Mutating an antibody Fv against an archaeal FeoA family protein

Target, a FeoA family protein from Archaeoglobales: MSLTPLALMKEGSRGIVASIAGGRGAHRNLEDLGIVAGKEIRVIRNSGGAVLVAVNGTRLVVGRGLAMKVMVDAEQKN

Starting Fv: VH: EVKLEESGGGLVQPGGSMKLSCAASGFTDKNYFMDWVRQSPEKGLEWVAEILDSNDPNAIHYAESVKGRFTVSRDDSKSSVYLQMNSLRAEDTGIYYCSGSDFDYWGQGTLVTVSA VL: QVVLTQSPGIMSASPGEKVTITCSASSSVILMYWFQQKPGTSPKLWIYSTSNLASGVPARFRGSGSGTSYSLTISRMEAEDAATYYCQQYSRSTATFGGGTKLEIK

This is the structural model for those sequences.
């Protein structure tokens, strides 16, 4: 089990959101995007800034600041 | 190695219906978005619809201009995506592309002409 | 729904000139994408995530911007750069394209 901030996940990787690190503003902004604990999230593109992700069947961009606050239990390869 | 090929375009009268197909091959992961994008000389590129998963209605979205008239579907066993177009209007005329993996891959397009 | 407005709609540039194409968003967006299309061909991803060149794109191209204002710049125009350029963004549940900028060589 490995927790990684969403902002640091590699392109093509995926995992389950474990927690949101931050205050009420970060939780509200992420919840408005459908990003909450238990949701699967996949990184489509990551160039070191904002991240393009798939969550709830939707493509959306998460700013780097919010993406650093999303802790993901990343899928491990064998 | 990724190939996309659209088919099914042609001439249709306003109010008519038409179904487009997109044959997709060479993708290594089934978890990629497929999109329909159309193009006309007057409007340029216009996104039409997206689908990630045929079994999840939250994974299917439409442009406002086609909502309620167009239906996208995906059959992974046939490696195909479809666009059912109903109640066609003249403004739906254009070249229809299928595109995959977040617009990394594009087919050649199929022409749809809606003419009175 | 975010509307993207490109400027200019059409322009010409001589070889060696600096070219700037702009894309204005009706509300703030975080990232912008750019596509190149030549007549008779499908669009190609050209610049992704605002400033990253897609594979095979010449280094004379640059993308920049933030908020509601984004641009594609060619430091020195070459004949092969004549094409139509489209900006594109992702918003919740939708993708939208700009109206395009046709760039011609003089």
């Amino acid at each position: 089990m490995s927790l990684t901030p969403l902002a640091l996940m590699k392109e093509g990787s995926r995992g389950i959101v474990a927690s949101i690190a931050g205050g009420r503003g970060a939780h509200r902004n992420l919840e408005d995007l459908g990003i909450v604990a238990g949701k699967e999230i996949r990184v489509i593109r990551n160039s070191g800034g904002a991240v393009l992700v798939a969550v709830n069947g939707t493509r959306l961009v998460v700013g780097r600041g919010l993406a650093m606050k999303v802790m993901v239990d990343a899928e491990q390869k064998n | 190695e990724v190939k996309l090929e659209e088919s099914g375009g042609g001439l249709v009268q306003p109010g008519g219906s038409m179904k487009l197909s997109c044959a997709a091959s060479g993708f290594t992961d089934k978890n990629y978005f497929m999109d329909w994008v159309r193009q006309s000389p007057e409007k340029g590129l216009e996104w039409v619809a997206e689908i990630l998963d045929s079994n999840d209605p939250n994974a299917i979205h439409y442009a406002e201009s086609v909502k309620g008239r167009f239906t996208v579907s995906r059959d992974d066993s046939k490696s195909s995506v479809y666009l059912q177009m109903n109640s066609l209007r003249a403004e739906d005329t254009g070249i229809y592309y299928c595109s995959g993996s977040d617009f990394d891959y594009w087919g050649q397009g199929t022409l749809v002409t809606v003419s009175a | 729904q975010v509307v993207l407005t490109q400027s200019p709609g059409i322009m010409s540039a001589s070889p060696g000139e600096k070219v700037t194409i702009t894309c204005s968003a009706s509300s703030s967006v975080i990232l912008m994408y750019w596509f190149q299309q030549k007549p008779g061909t499908s669009p190609k991803l050209w610049i992704y995530s605002t400033s990253n060149l897609a594979s095979g794109v010449p280094a004379r191209f640059r993308g920049s911007g933030s908020g509601t204002s984004y641009s594609l710049t060619i430091s020195r125009m070459e004949a092969e750069d004549a094409a139509t350029y489209y900006c594109q963004q992702y918003s919740r549940s939708t993708a939208t394209f700009g109206g395009g900028t046709k760039l011609e060589i003089k």

The site lay mostly on target strands carrying Arg42, Ile44, Arg45, Leu52 and Thr58 through Val62, with helical Asp32 and Leu33 and several loops alongside. All structures and binding outcomes here came from a model, and none was measured. H: and L: mark the antibody's heavy and light chains, each numbered sequentially, while unprefixed residues belong to the target.

The first variant changed H:tyrosine 32 to valine, H:phenylalanine 103 to isoleucine and L:arginine 92 to aspartate. The aromatics only grazed Arg42 and Arg59, respectively, while L:Arg92 lay against Asp32 and Leu33 and hydrogen-bonded to the Asp32 backbone. Predicted affinity was far lower than for the start, which remained the working design. No reliable pose emerged, but a carboxylate beside Asp32 could plausibly have been repelled.

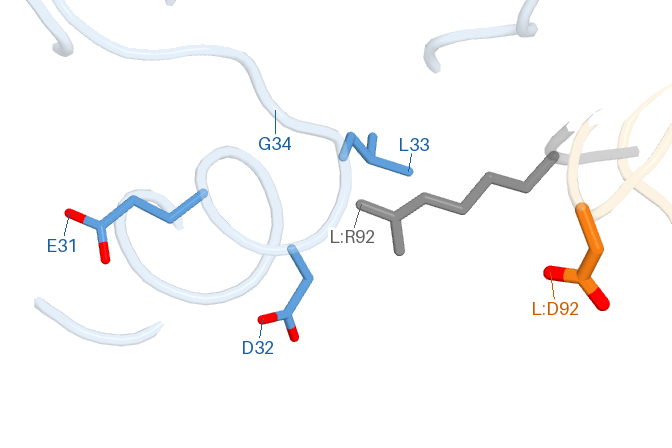
L:arginine 92 to aspartate near Asp32 and Leu33, overlaid on the earlier pose, with the old side chain gray, the new one orange and target residues blue. Each close-up shows one of several predicted models, with close polar atoms joined by dashes; the text counts only contacts that most of the models share.

Next came H:phenylalanine 33 to tryptophan, H:aspartate 35 to asparagine and L:asparagine 52 to aspartate. H:Phe33 covered Ile44 and Gly57 through Arg59, H:Asp35 formed a salt bridge with Arg59, and L:Asn52 hydrogen-bonded to Ser47. The set was predicted to impair binding severely and was dropped. The model could not place it confidently, perhaps because of the larger ring or the missing charge beside Arg59.

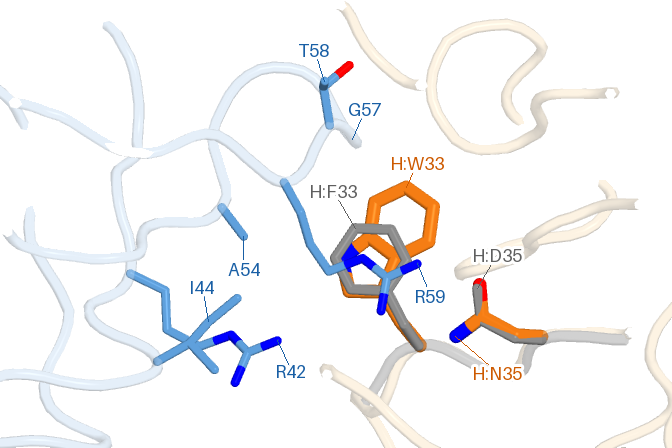
H:phenylalanine 33 to tryptophan and H:aspartate 35 to asparagine near Ile44 and Arg59, overlaid on the earlier pose.

Changing H:aspartate 35 to leucine and L:arginine 92 to threonine revisited the partners of Arg59 and Asp32. This variant ranked far worse, without a dependable pose, and was discarded. Leucine cannot pair with arginine's charge, and threonine was probably too short to reach the helix; either could have been responsible.

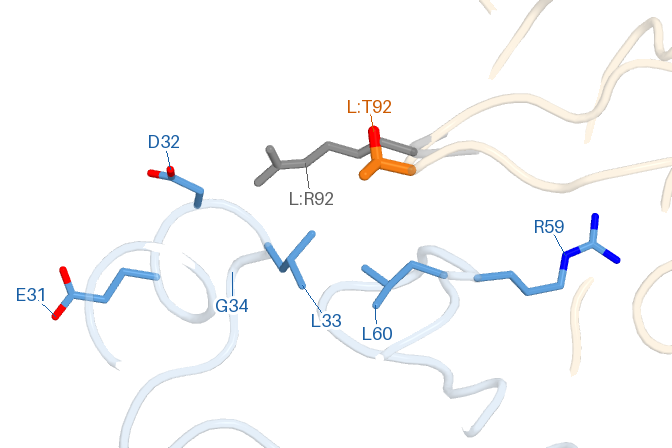
L:arginine 92 to threonine near Asp32 and Leu33, overlaid on the earlier pose.

Another variant paired H:asparagine 31 to aspartate with L:isoleucine 30 to leucine. The asparagine made a backbone hydrogen bond with Arg42, and the isoleucine rested on Val61 and Gly63. The pair was expected to enhance affinity and became the working design. H:Asp31 kept that bond and added a salt bridge to Arg14, L:Leu30 contacted Ala50 and Val61, and L:Tyr33 settled against Arg45. Added charge pairing or rearranged packing could explain the gain.

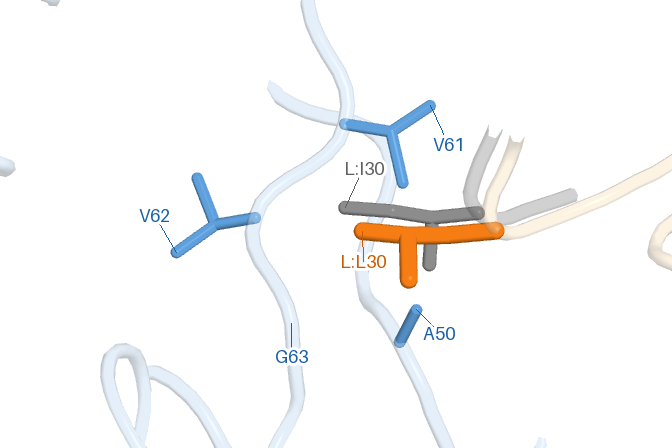
L:isoleucine 30 to leucine beside Ala50, Val61 and Gly63.

H:aspartate 31 to asparagine, reverting the new partner of Arg14, came with L:tyrosine 90 to phenylalanine and L:threonine 94 to serine. The tyrosine lay against Leu52 and Arg59, while the threonine had no lasting contact. Predicted affinity was about the same, so the working design stood. The Arg14 bridge disappeared, L:Phe90 kept the tyrosine's contacts, L:Arg92 reached Leu60, and L:Ser93 formed a backbone-to-backbone hydrogen bond with Arg59. Losses and gains may have cancelled.

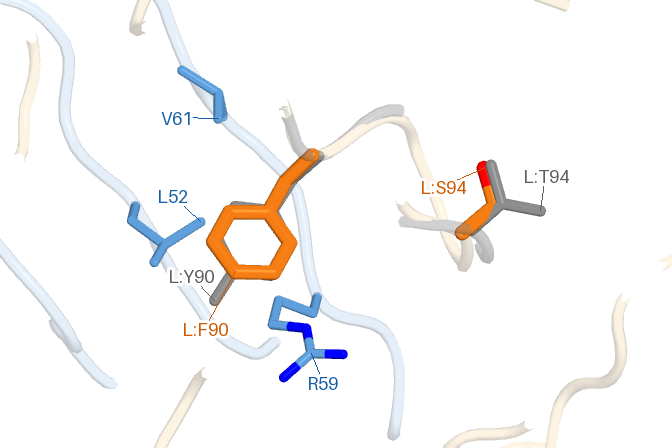
L:tyrosine 90 to phenylalanine and L:threonine 94 to serine, with Leu52 and Arg59.

L:tyrosine 90 to phenylalanine, on Leu52 and Arg59, was then combined with L:serine 91 to glycine, where the serine only brushed Arg59. This ranked better, and both were kept. The ring held its contacts and the L:Ser93 backbone bond reappeared, although H:Phe33 left Gly57 and H:His61 left Thr58. The hydroxyl seemed dispensable, and glycine may have helped the loop lie along the target strand.

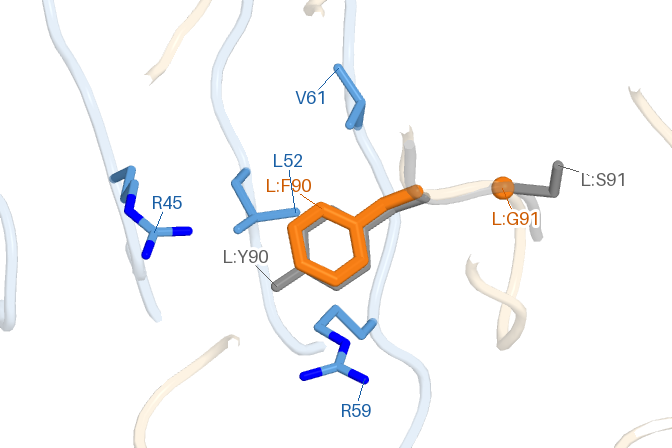
L:tyrosine 90 to phenylalanine and L:serine 91 to glycine near Leu52, Arg59 and Val61.

The next mutations were H:asparagine 58 to threonine and L:leucine 31 to tryptophan. The asparagine skimmed Asn56 through Thr58, and the leucine sat on Ala50 and Val61. They were expected to reduce affinity sharply and were left behind. With no trustworthy pose, crowding by the bulky indole was only a guess.

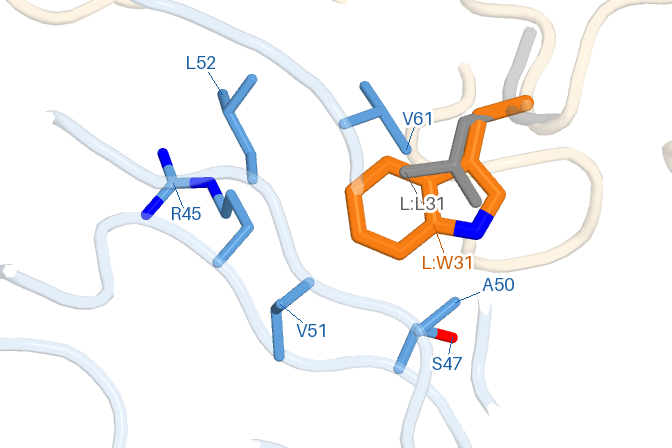
L:leucine 31 to tryptophan near Ala50 and Val61.

H:alanine 59 to valine and L:serine 49 to methionine enlarged two small residues, the first just reaching Gly57 and the second Arg45 and Ser47. Predicted affinity was much lower, and neither was retained. No convincing complex formed; such light contacts did not explain the loss, though spare room may have been scarce.

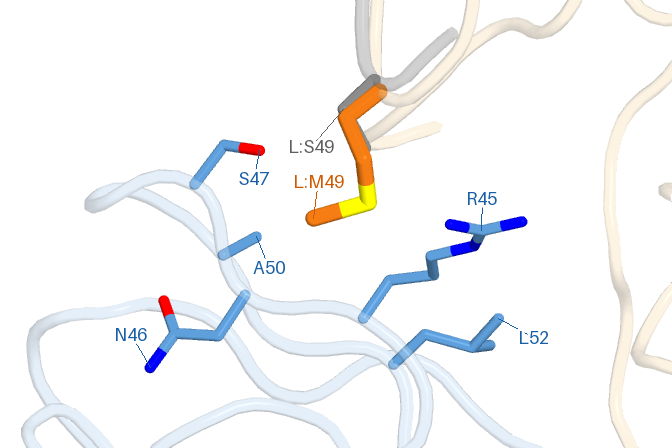
L:serine 49 to methionine near Arg45 and Ser47.

H:alanine 59 to arginine, again beside Gly57, accompanied L:phenylalanine 90 to tryptophan, where the ring met Leu52 and Arg59. The variant ranked far worse and was set aside, its pose uncertain. Tryptophan may have overfilled a central space, or the added positive charge may have suited this arginine-rich face poorly.

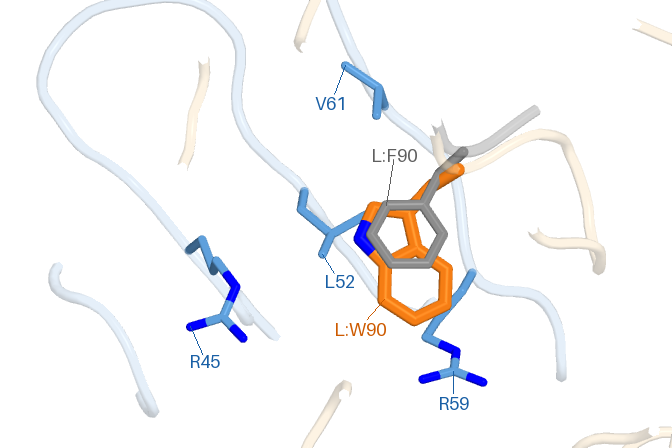
L:phenylalanine 90 to tryptophan beside Leu52 and Arg59.

Then came H:aspartate 102 to threonine, L:phenylalanine 90 to leucine and L:serine 93 to glycine. The aspartate touched Ile44 and salt-bridged Arg59, the ring contacted Leu52 and Arg59, and the serine supplied the backbone bond to Arg59. Together they were predicted to improve binding, and all were carried forward. H:Thr102 hydrogen-bonded to Arg59 and packed against it, L:Leu90 kept only Leu52, and L:Gly93 preserved the backbone bond. H:Phe33 gained Arg42 and Ala54, and H:Leu52 gained Thr58. With H:Asp35 and H:Glu50 already pairing with Arg59, a third carboxylate may have been unnecessary.

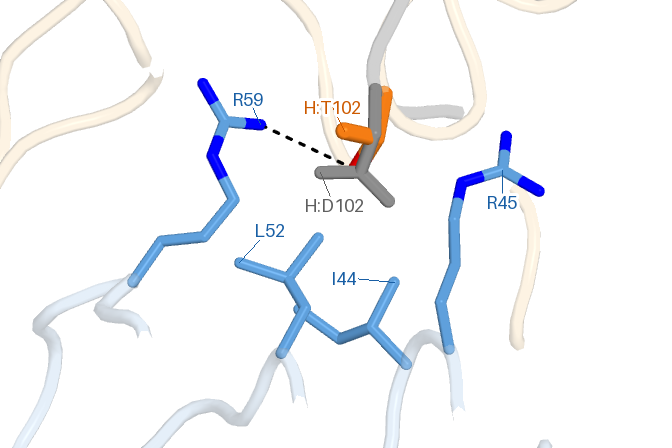
H:aspartate 102 to threonine among Ile44, Arg45 and Arg59.

A heavy-chain variant combined H:phenylalanine 33 to threonine, H:threonine 102 to methionine and H:aspartate 104 to isoleucine. These residues respectively covered Arg42, Ile44 and Ala54, hydrogen-bonded to Arg59, and salt-bridged Arg45. Predicted affinity was far lower, so the working design stayed. H:Thr33 and H:Ile104 hardly reached the target, while H:Met102 contacted Ile44, Leu52 and Arg59 without the hydrogen bond. Its extra packing apparently could not offset losing a ring and two polar interactions.

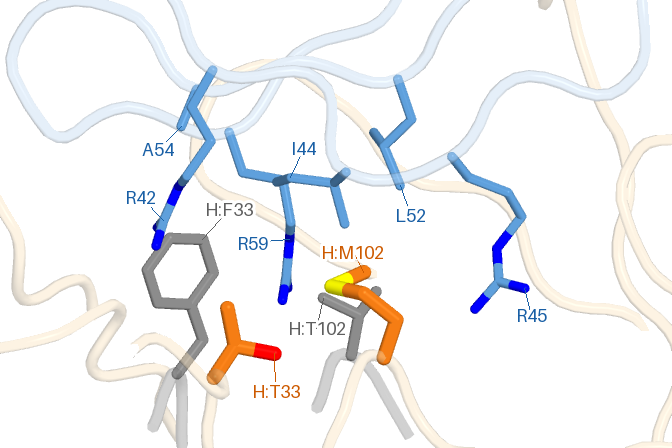
H:threonine 102 to methionine and H:phenylalanine 33 to threonine near Arg42, Ile44 and Arg59.

H:asparagine 58 to glycine was tried with L:leucine 30 to asparagine and L:leucine 31 to arginine. The asparagine lightly touched Asn56 through Thr58, and both leucines lay on Ala50 and Val61. The trio was expected to reduce affinity greatly and was rejected. Its placement was unresolved, but removing both nonpolar side chains from that hydrophobic patch was a plausible cause.

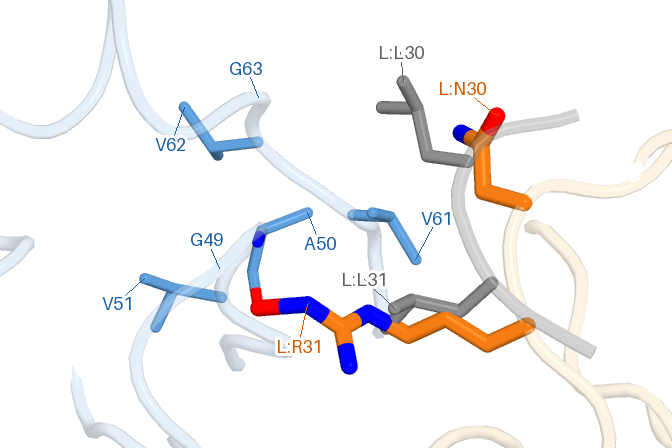
L:leucine 31 to arginine and L:leucine 30 to asparagine near Ala50 and Val61.

H:phenylalanine 103 to leucine, L:arginine 92 to leucine and L:glycine 93 to serine followed. The ring grazed Arg59, the arginine bonded to the Asp32 backbone while lying on Leu33 and Leu60, and the glycine bonded to the Arg59 backbone. This ranked far worse, gave no credible pose and was dropped. Serine had worked at L:93 before, so suspicion fell on the lost arginine hydrogen bond or the lost ring.

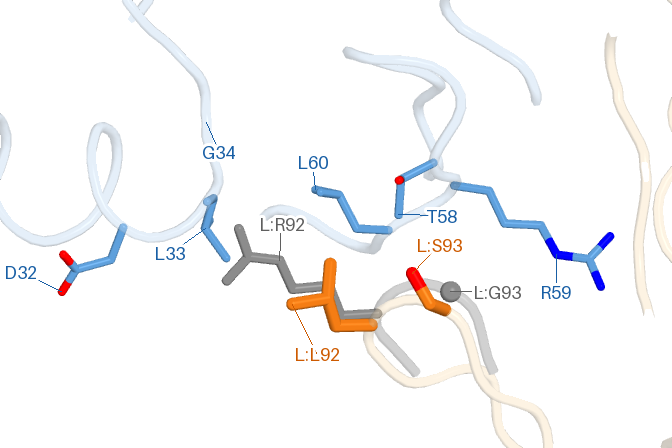
L:arginine 92 to leucine and L:glycine 93 to serine near Asp32, Leu33 and Arg59.

H:aspartate 104 to serine and L:leucine 30 to isoleucine altered the Arg45 salt bridge and a contact with Ala50 and Val61. Predicted affinity was essentially unchanged, and neither was adopted. H:Ser104 hydrogen-bonded to Arg45 and L:Ile30 rested on Val61 and Gly63, with small contact shifts elsewhere. A neutral polar partner apparently could serve Arg45, and either aliphatic isomer could cover Val61.

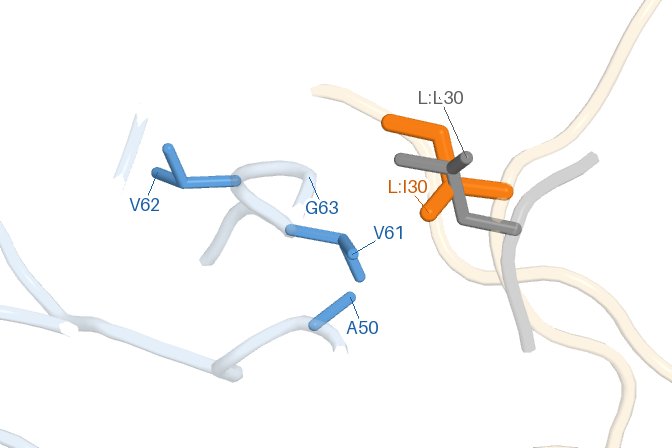
L:leucine 30 to isoleucine beside Ala50, Val61 and Gly63.

H:leucine 52 to serine, L:leucine 31 to glutamate and L:leucine 90 to phenylalanine replaced residues touching, respectively, Thr58, the Ala50 and Val61 patch, and Leu52. Predicted affinity was higher, making this the working design. H:Ser52 only skimmed Gly57, L:Glu31 kept Val61, and L:Phe90 regained Arg59. H:Thr102 picked up Ile44 and L:Leu30 shifted from Ala50 toward Gly63, while H:Phe33 lost Arg42. The restored ring or the more negative charge may have helped, though glutamate formed no salt bridge and the contacts did not settle the cause.

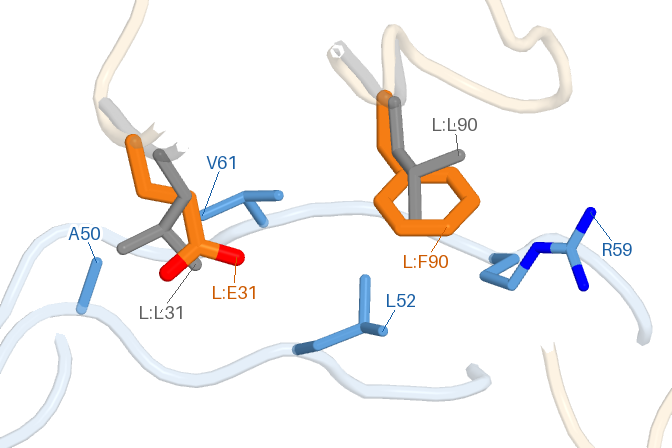
L:leucine 31 to glutamate and L:leucine 90 to phenylalanine near Val61, Leu52 and Arg59.

A light-chain variant took L:leucine 30 to aspartate, L:tyrosine 33 to phenylalanine and L:serine 49 to tyrosine. The leucine covered Val61 through Gly63, the tyrosine leaned on Arg45, and the serine grazed Arg45 and Ser47. It was predicted to impair binding badly and was not kept. No firm pose emerged; charge on a nonpolar patch or bulk at L:49 could have been the problem.

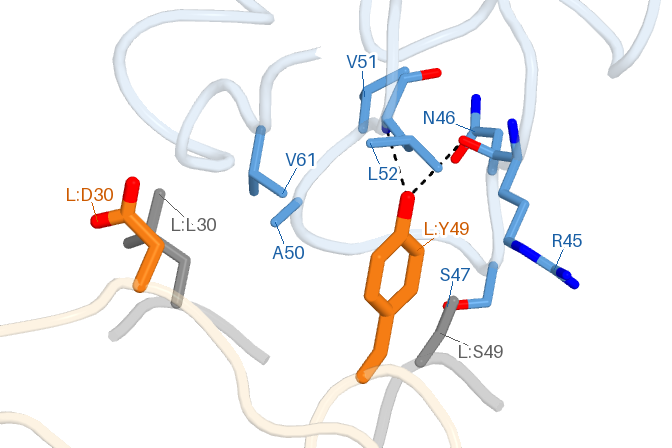
L:serine 49 to tyrosine and L:leucine 30 to aspartate near Arg45, Ser47 and Val61.

The best design ranked far better than the start and had a confidently predicted interface. It carried H:Asp31, H:Ser52, H:Thr102, L:Leu30, L:Glu31, L:Phe90, L:Gly91 and L:Gly93.

Final Fv: VH: EVKLEESGGGLVQPGGSMKLSCAASGFTDKDYFMDWVRQSPEKGLEWVAEISDSNDPNAIHYAESVKGRFTVSRDDSKSSVYLQMNSLRAEDTGIYYCSGSTFDYWGQGTLVTVSA VL: QVVLTQSPGIMSASPGEKVTITCSASSSVLEMYWFQQKPGTSPKLWIYSTSNLASGVPARFRGSGSGTSYSLTISRMEAEDAATYYCQQFGRGTATFGGGTKLEIK

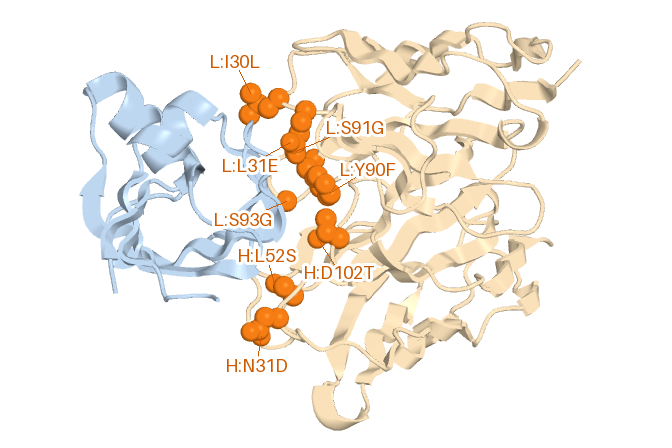
The whole final complex, with the target pale blue, the binder pale orange and side chains differing from the start as orange spheres.

Since mutations always came in groups, preferences at single positions remained inferences. Above all, the predictions favored surrounding Arg59 with carboxylates at H:35 and H:50, a small hydrogen-bonding threonine at H:102, and a backbone bond from glycine or serine at L:93. They favored phenylalanine at H:33 over Ile44 and Ala54, phenylalanine or leucine at L:90 against Leu52, and leucine or isoleucine at L:30 on Val61, while neighboring L:31 accepted glutamate. Arg45 was served by aspartate or serine at H:104 alongside L:Tyr33, and the Asp32 helix by arginine at L:92.

The predictions argued against replacing H:Asp35, H:Phe33, H:Phe103 or L:Arg92, putting polar residues at L:30, enlarging H:Ala59 or L:Ser49, and introducing tryptophan at H:33, L:31 or L:90.